Side-chain swaps in an antibody Fv against a DUF1797 family protein

The target was a DUF1797 family protein from Streptococcaceae (residues given without a prefix): MKSHLLAIMNRLNRLVEGGDPKETYNFEREGEVMLTVSYSPEDEAFALRYPKQKDASLFDDIDLVAIEIYDMIY

The starting Fv, numbered sequentially along its heavy (H:) and light (L:) chains, was: VH: EVQLLESGGGLVQPGGSLRLSCAASGFTLSDRASSWVRQAPGKGLEWVSAIIGTRGSSYYADSVKGRFTISRDNSKNTLYLQMNSLRAEDTAVYYCAKEQDLIVYWGQGTLVTVSS VL: DIQMTQSPSSLSASVGDRVTITCRASQSVVYRLNWYQQKPGKAPKLLIYAASSLQSGVPSRFSGSGSGTDFTLTISSLQPEDFATYYCQQTYKLVGWTFGQGTKVEIK

Predicted structure:
Amino acid sequence: MKSHLLAIMNRLNRLVEGGDPKETYNFEREGEVMLTVSYSPEDEAFALRYPKQKDASLFDDIDLVAIEIYDMIY
Amino acid sequence: EVQLLESGGGLVQPGGSLRLSCAASGFTLSDRASSWVRQAPGKGLEWVSAIIGTRGSSYYADSVKGRFTISRDNSKNTLYLQMNSLRAEDTAVYYCAKEQDLIVYWGQGTLVTVSS
Amino acid sequence: DIQMTQSPSSLSASVGDRVTITCRASQSVVYRLNWYQQKPGKAPKLLIYAASSLQSGVPSRFSGSGSGTDFTLTISSLQPEDFATYYCQQTYKLVGWTFGQGTKVEIK
């Protein structure tokens, strides 16, 4: 089964299971990094960083993170 | 029964300090996020600050960053807002607010007036 | 920041009228949209959470609809106790909640 959303969720799950707040994943569109994602076990939240935005956007709902990523890169 | 009760508001001169408290009962403040939201007289609602996670990382609106400090005492189930270098534009009713299961609960508010 | 824009800013209506207030977000908030009623000197009272879920104890004449960027609060038959200011709020992001500017409902 091929699914963009499933691929996103698998990467997000690896961030959560890994538990390393310094680990990040880049999500790209047409060769450009659109956002970088990390997870903080201490905050129990994802941080989404965009190239032109100073502060990260924070989410504690993995479904919202996946939707945000999908909308940014597809 | 869920209750949030703010206290510590009052009249203060510009440049002064106040510490607000929000005592919670019926749920635990250490879960997810707990927030301060303010409303200037005759104006709308403005998110001010939140503390998140079990260890308590803190976040602030740009308008208060560097002047306000949010904190939480888990043993007292109480949220705090230390407000320093107060300005006239900080005059507002301050609410504590907490989202639990998509529902946002509010206290009754405490008035802070910053005036000469 | 996610800007929340309400329409109208104010309205006058008679008891029994159907009232509709809209809220537009500057980006999708999916379903993370709340509606509040606020009377002078009181805290905001939650009416609708998650776009369309009616809060316990709120009369069934209040309803919410919409998703993404466009949301509506409807009062099916306006009552005298419903004159107040109404606010929408997004809770999409964990921090940095934003609110609409408010809609004042006045009874004719």

All structures and binding changes described here are computational predictions, not experimental observations.

1. The mutant combining H:Gly53Leu, L:Tyr31Phe, L:Leu94Phe and L:Val95Ile was predicted to impair binding severely and yielded no reliable complex. In the starting design, CDR-L3 residues L:Leu94 and L:Val95 lay against strand residue Leu58, the former also hydrogen bonding to it backbone to backbone. H:Gly53 grazed Glu42 and Asp43, and L:Tyr31 grazed Asp61. Added bulk may have crowded these sites, but no swap was isolated.

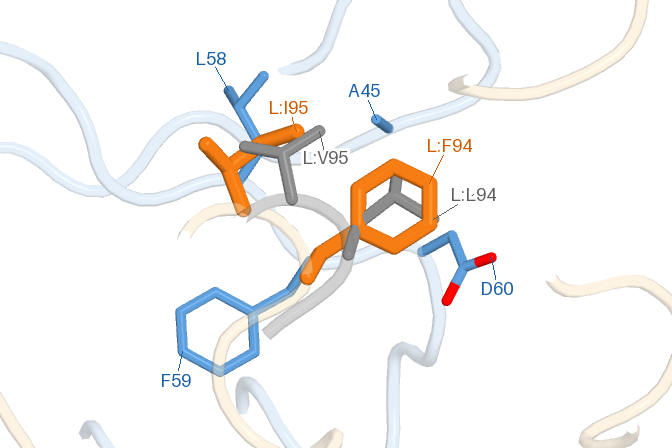
L:Leu94Phe and L:Val95Ile near Leu58, Phe59 and Asp60, with old side chains gray, new ones orange and target residues blue. In every panel, a dashed line is a polar contact in that particular model; a bond that most other predictions lack is treated as absent in the text.

2. L:Arg32Leu was predicted to weaken binding sharply. This CDR-L1 arginine had formed a salt bridge with Asp61 and rested against Leu64, whereas the mutant could not be placed with confidence. A branched, nonpolar side chain may have fitted poorly beside the aspartate, so the missing bridge need not have been the cause.

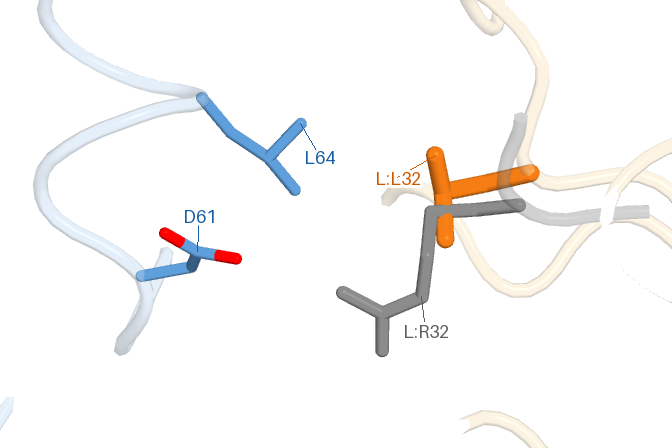
L:Arg32Leu beside Asp61 and Leu64.

3. Together, H:Thr54His, L:Val30Met, L:Tyr92Asn and L:Leu94Lys were predicted to impair binding greatly, leaving no dependable model. L:Tyr92 had covered Phe59 and Leu64 and hydrogen bonded to Glu68, L:Val30 had met Leu64 and Ile67, and H:Thr54 had brushed Glu42 and Glu44. Polar replacements for L:Tyr92 and L:Leu94 plausibly suited the hydrophobic surface poorly.

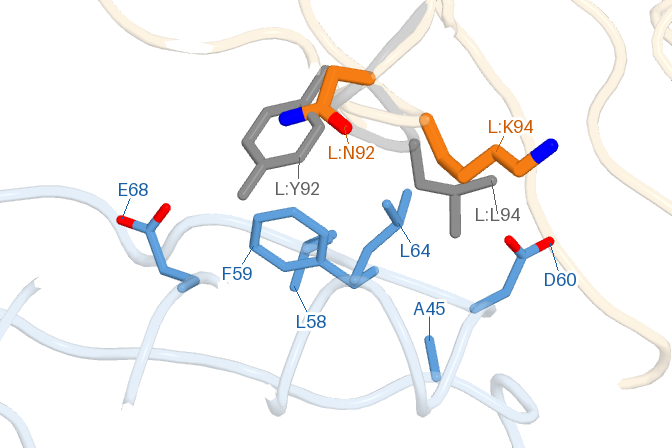
L:Leu94Lys and L:Tyr92Asn, overlaid on the earlier pose, near Leu58, Phe59, Leu64 and Glu68.

4. H:Arg32Gln was predicted to leave binding essentially unchanged and was not kept. The CDR-H1 salt bridge to Asp60 disappeared, and glutamine made no lasting contact. H:Arg55, already paired with Glu42, gained a salt bridge to Asp43.

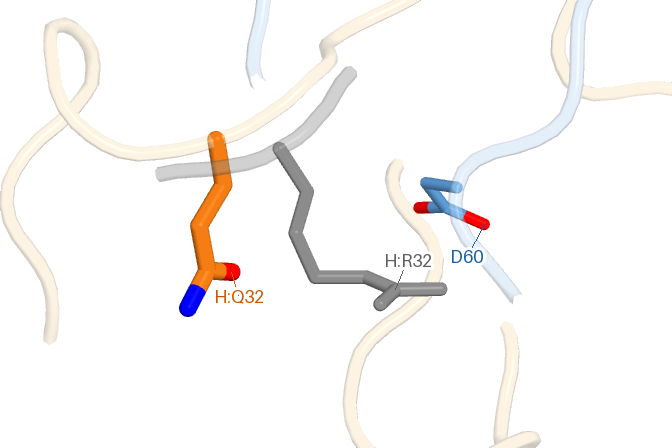
H:Arg32Gln and Asp60.

5. With H:Arg32Ser, predicted binding again stayed level, so the starting design remained the running best. Serine also lost the bridge to Asp60, this time with nothing gained elsewhere, suggesting that this ion pair had contributed little.

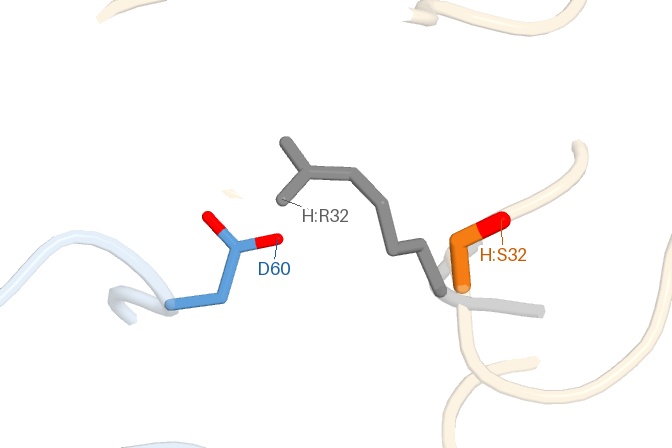
H:Arg32Ser and Asp60.

6. H:Glu99Arg was predicted to strengthen binding and became the running best. The CDR-H3 glutamate had made no stable contact, whereas arginine formed a salt bridge with Asp60, and L:Arg32 also settled against Asp61. The charge reversal probably both supplied a partner for this acidic loop and removed a like charge from its vicinity.

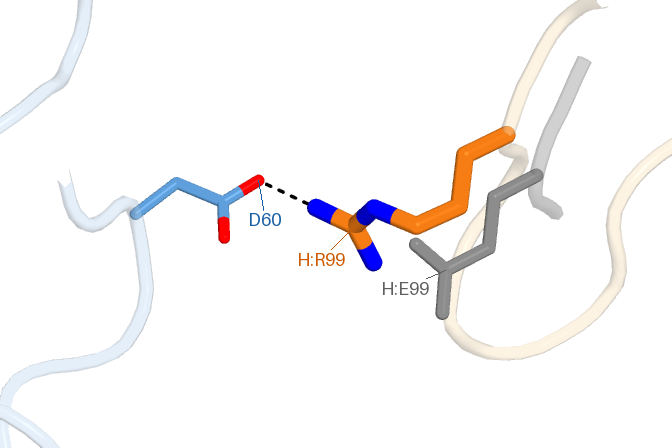
H:Glu99Arg and Asp60.

7. L:Lys93Leu was predicted to improve binding and was carried forward. The CDR-L3 lysine had hydrogen bonded to Ser57 and lain against both Ser57 and Phe59, while leucine kept only the Phe59 contact. Neighboring L:Leu94 now reached Phe59 too, although L:Arg32 no longer packed against Asp61. Nonpolar cover for the aromatic ring appeared to be worth more than the hydrogen bond.

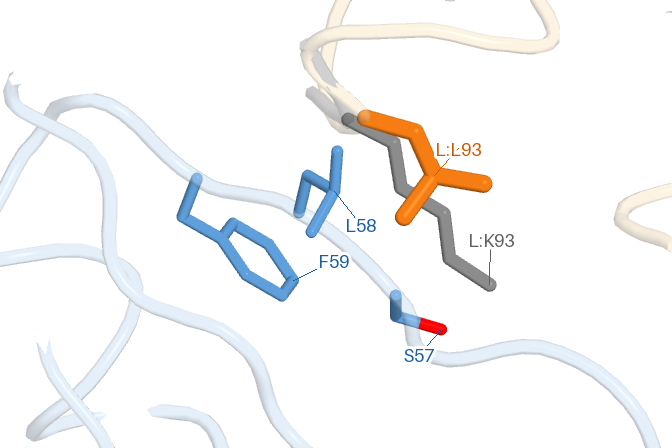
L:Lys93Leu beside Ser57, Leu58 and Phe59.

8. L:Arg32Gly had no appreciable effect on predicted binding and was not adopted. Glycine gave up the Asp61 salt bridge and only skimmed Leu64. However, L:Tyr31 now lay against Asp61 and hydrogen bonded to it, and H:Thr54 bonded to the Glu42 backbone. Removing the side chain may have made room for the tyrosine to compensate, which leucine in mutant 2 might not have allowed.

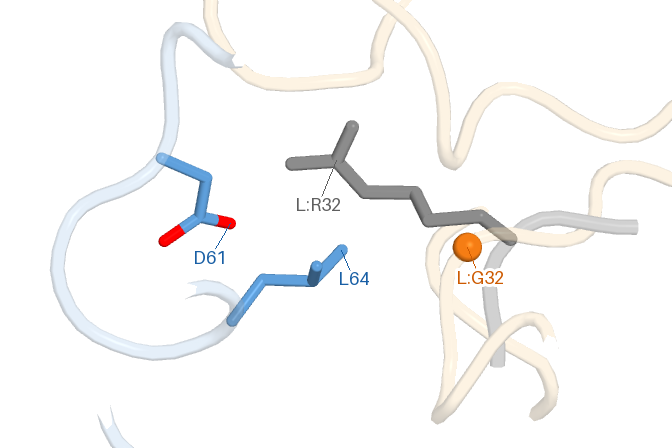
L:Arg32Gly beside Asp61 and Leu64.

9. The combination of H:Ile52Val, H:Ser57Lys, H:Tyr59Gln and L:Val30Thr was predicted to weaken binding substantially. The Fv docked differently, with H:Val52 meeting Phe59 instead of Asp43. H:Lys57 bonded to the Asp43 backbone and touched Asp60, where serine had simply bonded to Asp43. H:Gln59 traded the tyrosine's packing on Leu58 for a hydrogen bond to Ser57, and L:Thr30 lost Leu64 and Ile67. The new contacts apparently could not replace the original hydrophobic ones.

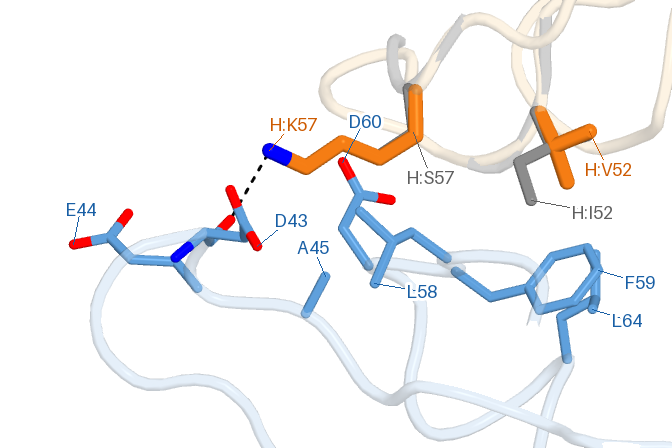
H:Ser57Lys and H:Ile52Val near Asp43, Phe59 and Asp60, with the earlier binder overlaid on the mutant's pose.

10. H:Arg32Lys, H:Gly53His, H:Arg99Lys and L:Val95Met were jointly predicted to impair binding heavily, and no credible complex emerged. In the running best, H:Arg32 only grazed Asp60, whose salt bridge came from H:Arg99. Both lysines preserved positive charge, so histidine crowding Glu42 and Asp43, or methionine fitting poorly on Leu58, were possible causes alongside the altered reach of H:Lys99.

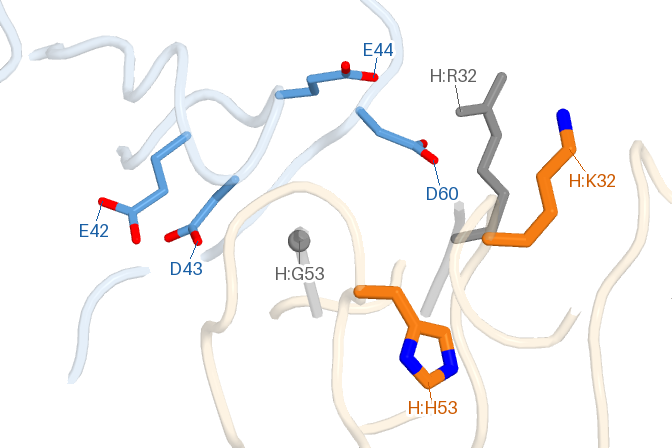
H:Arg32Lys and H:Gly53His, overlaid on the earlier pose, with Glu42, Asp43, Glu44 and Asp60.

11. The mutant carrying H:Arg55Gln, H:Tyr59Pro, L:Tyr92Asp and L:Leu94Pro was predicted to weaken binding drastically, with no trustworthy placement. Glutamine could not preserve the Glu42 salt bridge, and aspartate put negative charge where tyrosine had met Phe59, Leu64 and Glu68. The prolines replaced residues that covered Leu58, and proline also lacks the amide hydrogen often needed for backbone pairing. Any of these could have contributed.

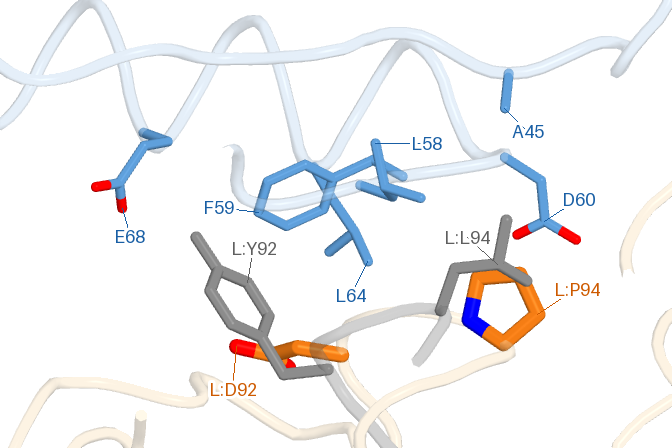
L:Leu94Pro and L:Tyr92Asp, overlaid on the earlier pose, near Leu58, Phe59, Leu64 and Glu68.

12. H:Ser58Thr was predicted to be neutral for binding, and the running best stood. Neither residue at this CDR-H2 position engaged the target steadily, consistent with tolerance of the extra methyl group.

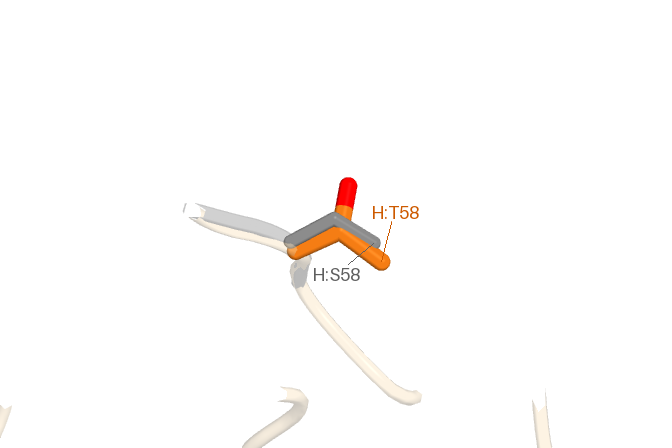
H:Ser58Thr, with no target residue close enough to draw.

13. In combination, H:Ala33Pro, H:Arg99Glu, H:Asp101Arg and L:Leu93Lys were predicted to impair binding markedly. H:Glu99 lost the Asp60 bridge, and L:Lys93 turned from Phe59 back to Ser57. H:Pro33 only brushed Asp60, while position H:101 stayed out of contact. H:Tyr59 gained a hydrogen bond to Asp43, but H:Thr54 lost its backbone bond with Glu42. Undoing both earlier gains probably explained part of the decline.

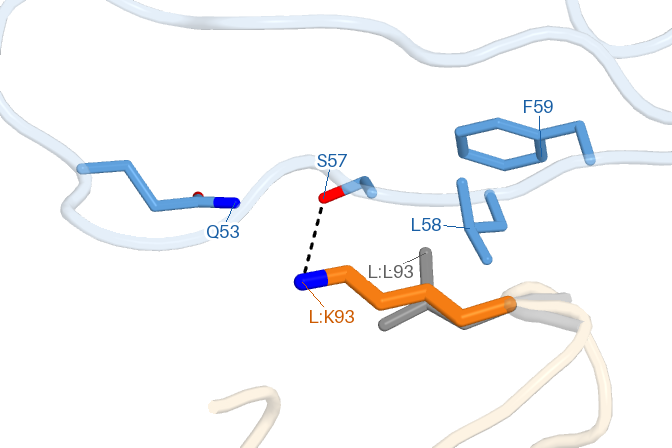
L:Leu93Lys near Gln53, Ser57, Leu58 and Phe59.

14. L:Val29Ile made no real difference to predicted binding and was set aside. Unlike its CDR-L1 neighbor L:Val30, this position had no persistent target contact with either side chain.

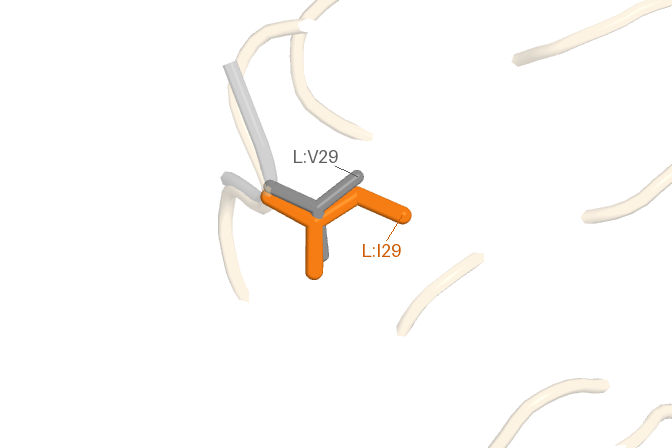
L:Val29Ile, with no target residue within drawing range.

15. H:Arg99Leu, L:Tyr31His, L:Leu93Phe and L:Leu94Val together were predicted to weaken binding considerably. H:Leu99 could offer Asp60 no salt bridge, and L:His31 lost the tyrosine's light contacts with Asp61 and Leu64. L:Phe93 spanned Ser57 and Phe59, while the shorter L:Val94 kept the Leu58 backbone bond but no longer reached Phe59. The lost charge and reduced packing were both plausible contributors.

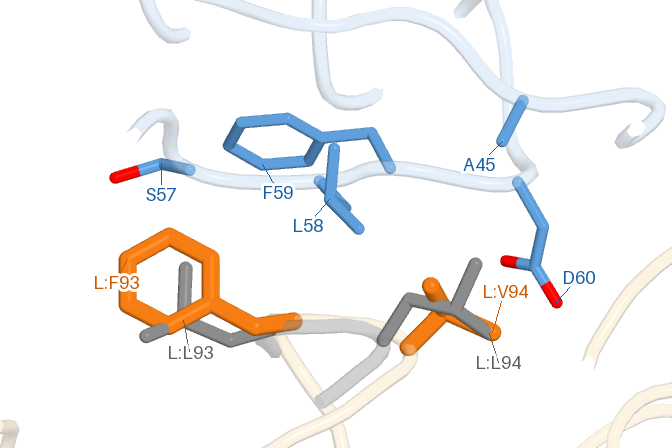
L:Leu94Val and L:Leu93Phe along Ser57, Leu58, Phe59 and Asp60.

16. For L:Gly96Asn, predicted binding was about the same, and the swap was not retained. This CDR-L3 position followed the residues lying on Leu58 but made no steady contact itself, before or after.

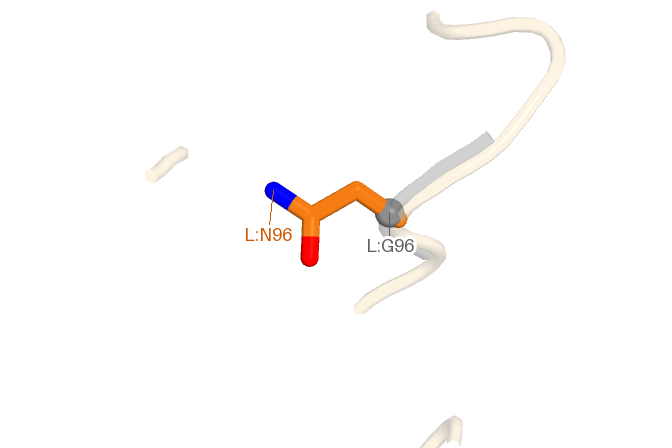
L:Gly96Asn, with no target residue near enough to show.

17. Combining H:Ala33Pro, H:Ser58Thr, L:Arg32Gly and L:Gly96Asn was predicted to strengthen binding, and this mutant became the running best. As in mutant 8, the L:Arg32 salt bridge was lost and L:Tyr31 packed against and bonded to Asp61, but the tyrosine now also bonded to the Leu64 backbone. The other swapped positions had no stable target contact. All but the proline had been neutral individually, and it was never tried alone, so no single swap could be credited.

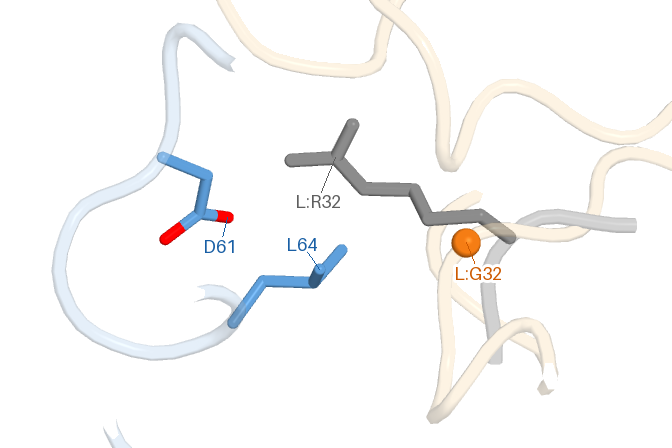
L:Arg32Gly with Asp61 and Leu64.

18. H:Gly53Ala was predicted to impair binding severely and was discarded. The CDR-H2 glycine had only skimmed Glu42 and Asp43, whereas alanine pressed against Asp43, and L:Tyr31 lost its hydrogen bond and packing with Asp61. Even a methyl group may have distorted the loop or shifted the Fv, in keeping with the leucine and histidine results in mutants 1 and 10.

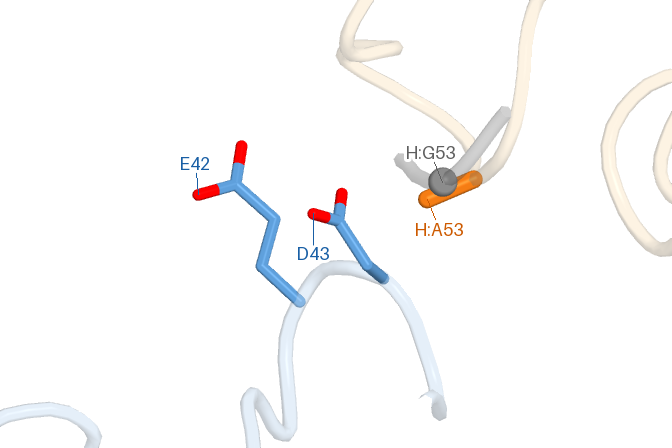
H:Gly53Ala beside Glu42 and Asp43.

The best design overall was mutant 17, which carried H:Ala33Pro, H:Ser58Thr, H:Glu99Arg, L:Arg32Gly, L:Lys93Leu and L:Gly96Asn. Its interface was modelled with confidence, and it was predicted to bind far more strongly than the starting Fv.

Its sequence was: VH: EVQLLESGGGLVQPGGSLRLSCAASGFTLSDRPSSWVRQAPGKGLEWVSAIIGTRGSTYYADSVKGRFTISRDNSKNTLYLQMNSLRAEDTAVYYCAKRQDLIVYWGQGTLVTVSS VL: DIQMTQSPSSLSASVGDRVTITCRASQSVVYGLNWYQQKPGKAPKLLIYAASSLQSGVPSRFSGSGSGTDFTLTISSLQPEDFATYYCQQTYLLVNWTFGQGTKVEIK

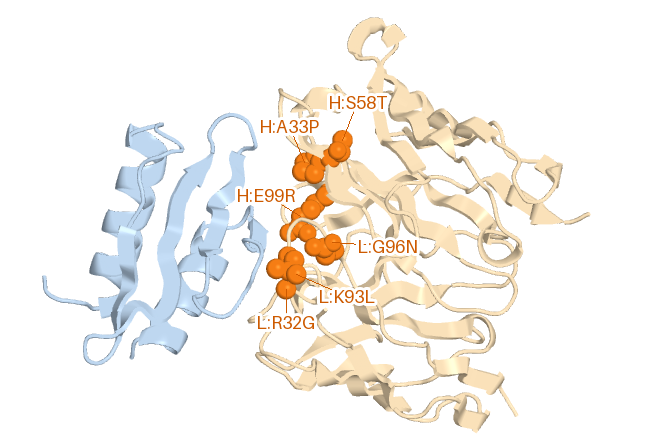
The final complex, with the target pale blue, the binder pale orange and side chains differing from the start shown as orange spheres.

The predictions favored nonpolar cover for the target's Leu58, Phe59, Leu64 and Ile67. This came from H:Tyr59 and L:Leu94 on Leu58, with the latter's backbone hydrogen bond, from L:Leu93 on Phe59, and from L:Val30 on the helix. Tyrosines suited the margins, where L:Tyr92 and L:Tyr31 combined hydrophobic packing with hydrogen bonds to Glu68 and Asp61, respectively. On the acidic loops, the models favored arginine at H:99 for Asp60 and retained H:Arg55 at Glu42, supported by H:Ile52, H:Thr54 and H:Ser57 around Glu42 and Asp43. Only H:Arg99 and L:Leu93 improved predicted binding as single swaps, and the original salt bridges from H:Arg32 and L:Arg32 appeared dispensable.

The predictions disfavored replacing H:Gly53, placing leucine at L:32, and having glutamate at H:99 or lysine at L:93. Polar or proline replacements for L:Tyr92, L:Leu94 and H:Tyr59 also looked best avoided, although that evidence came only from combined swaps.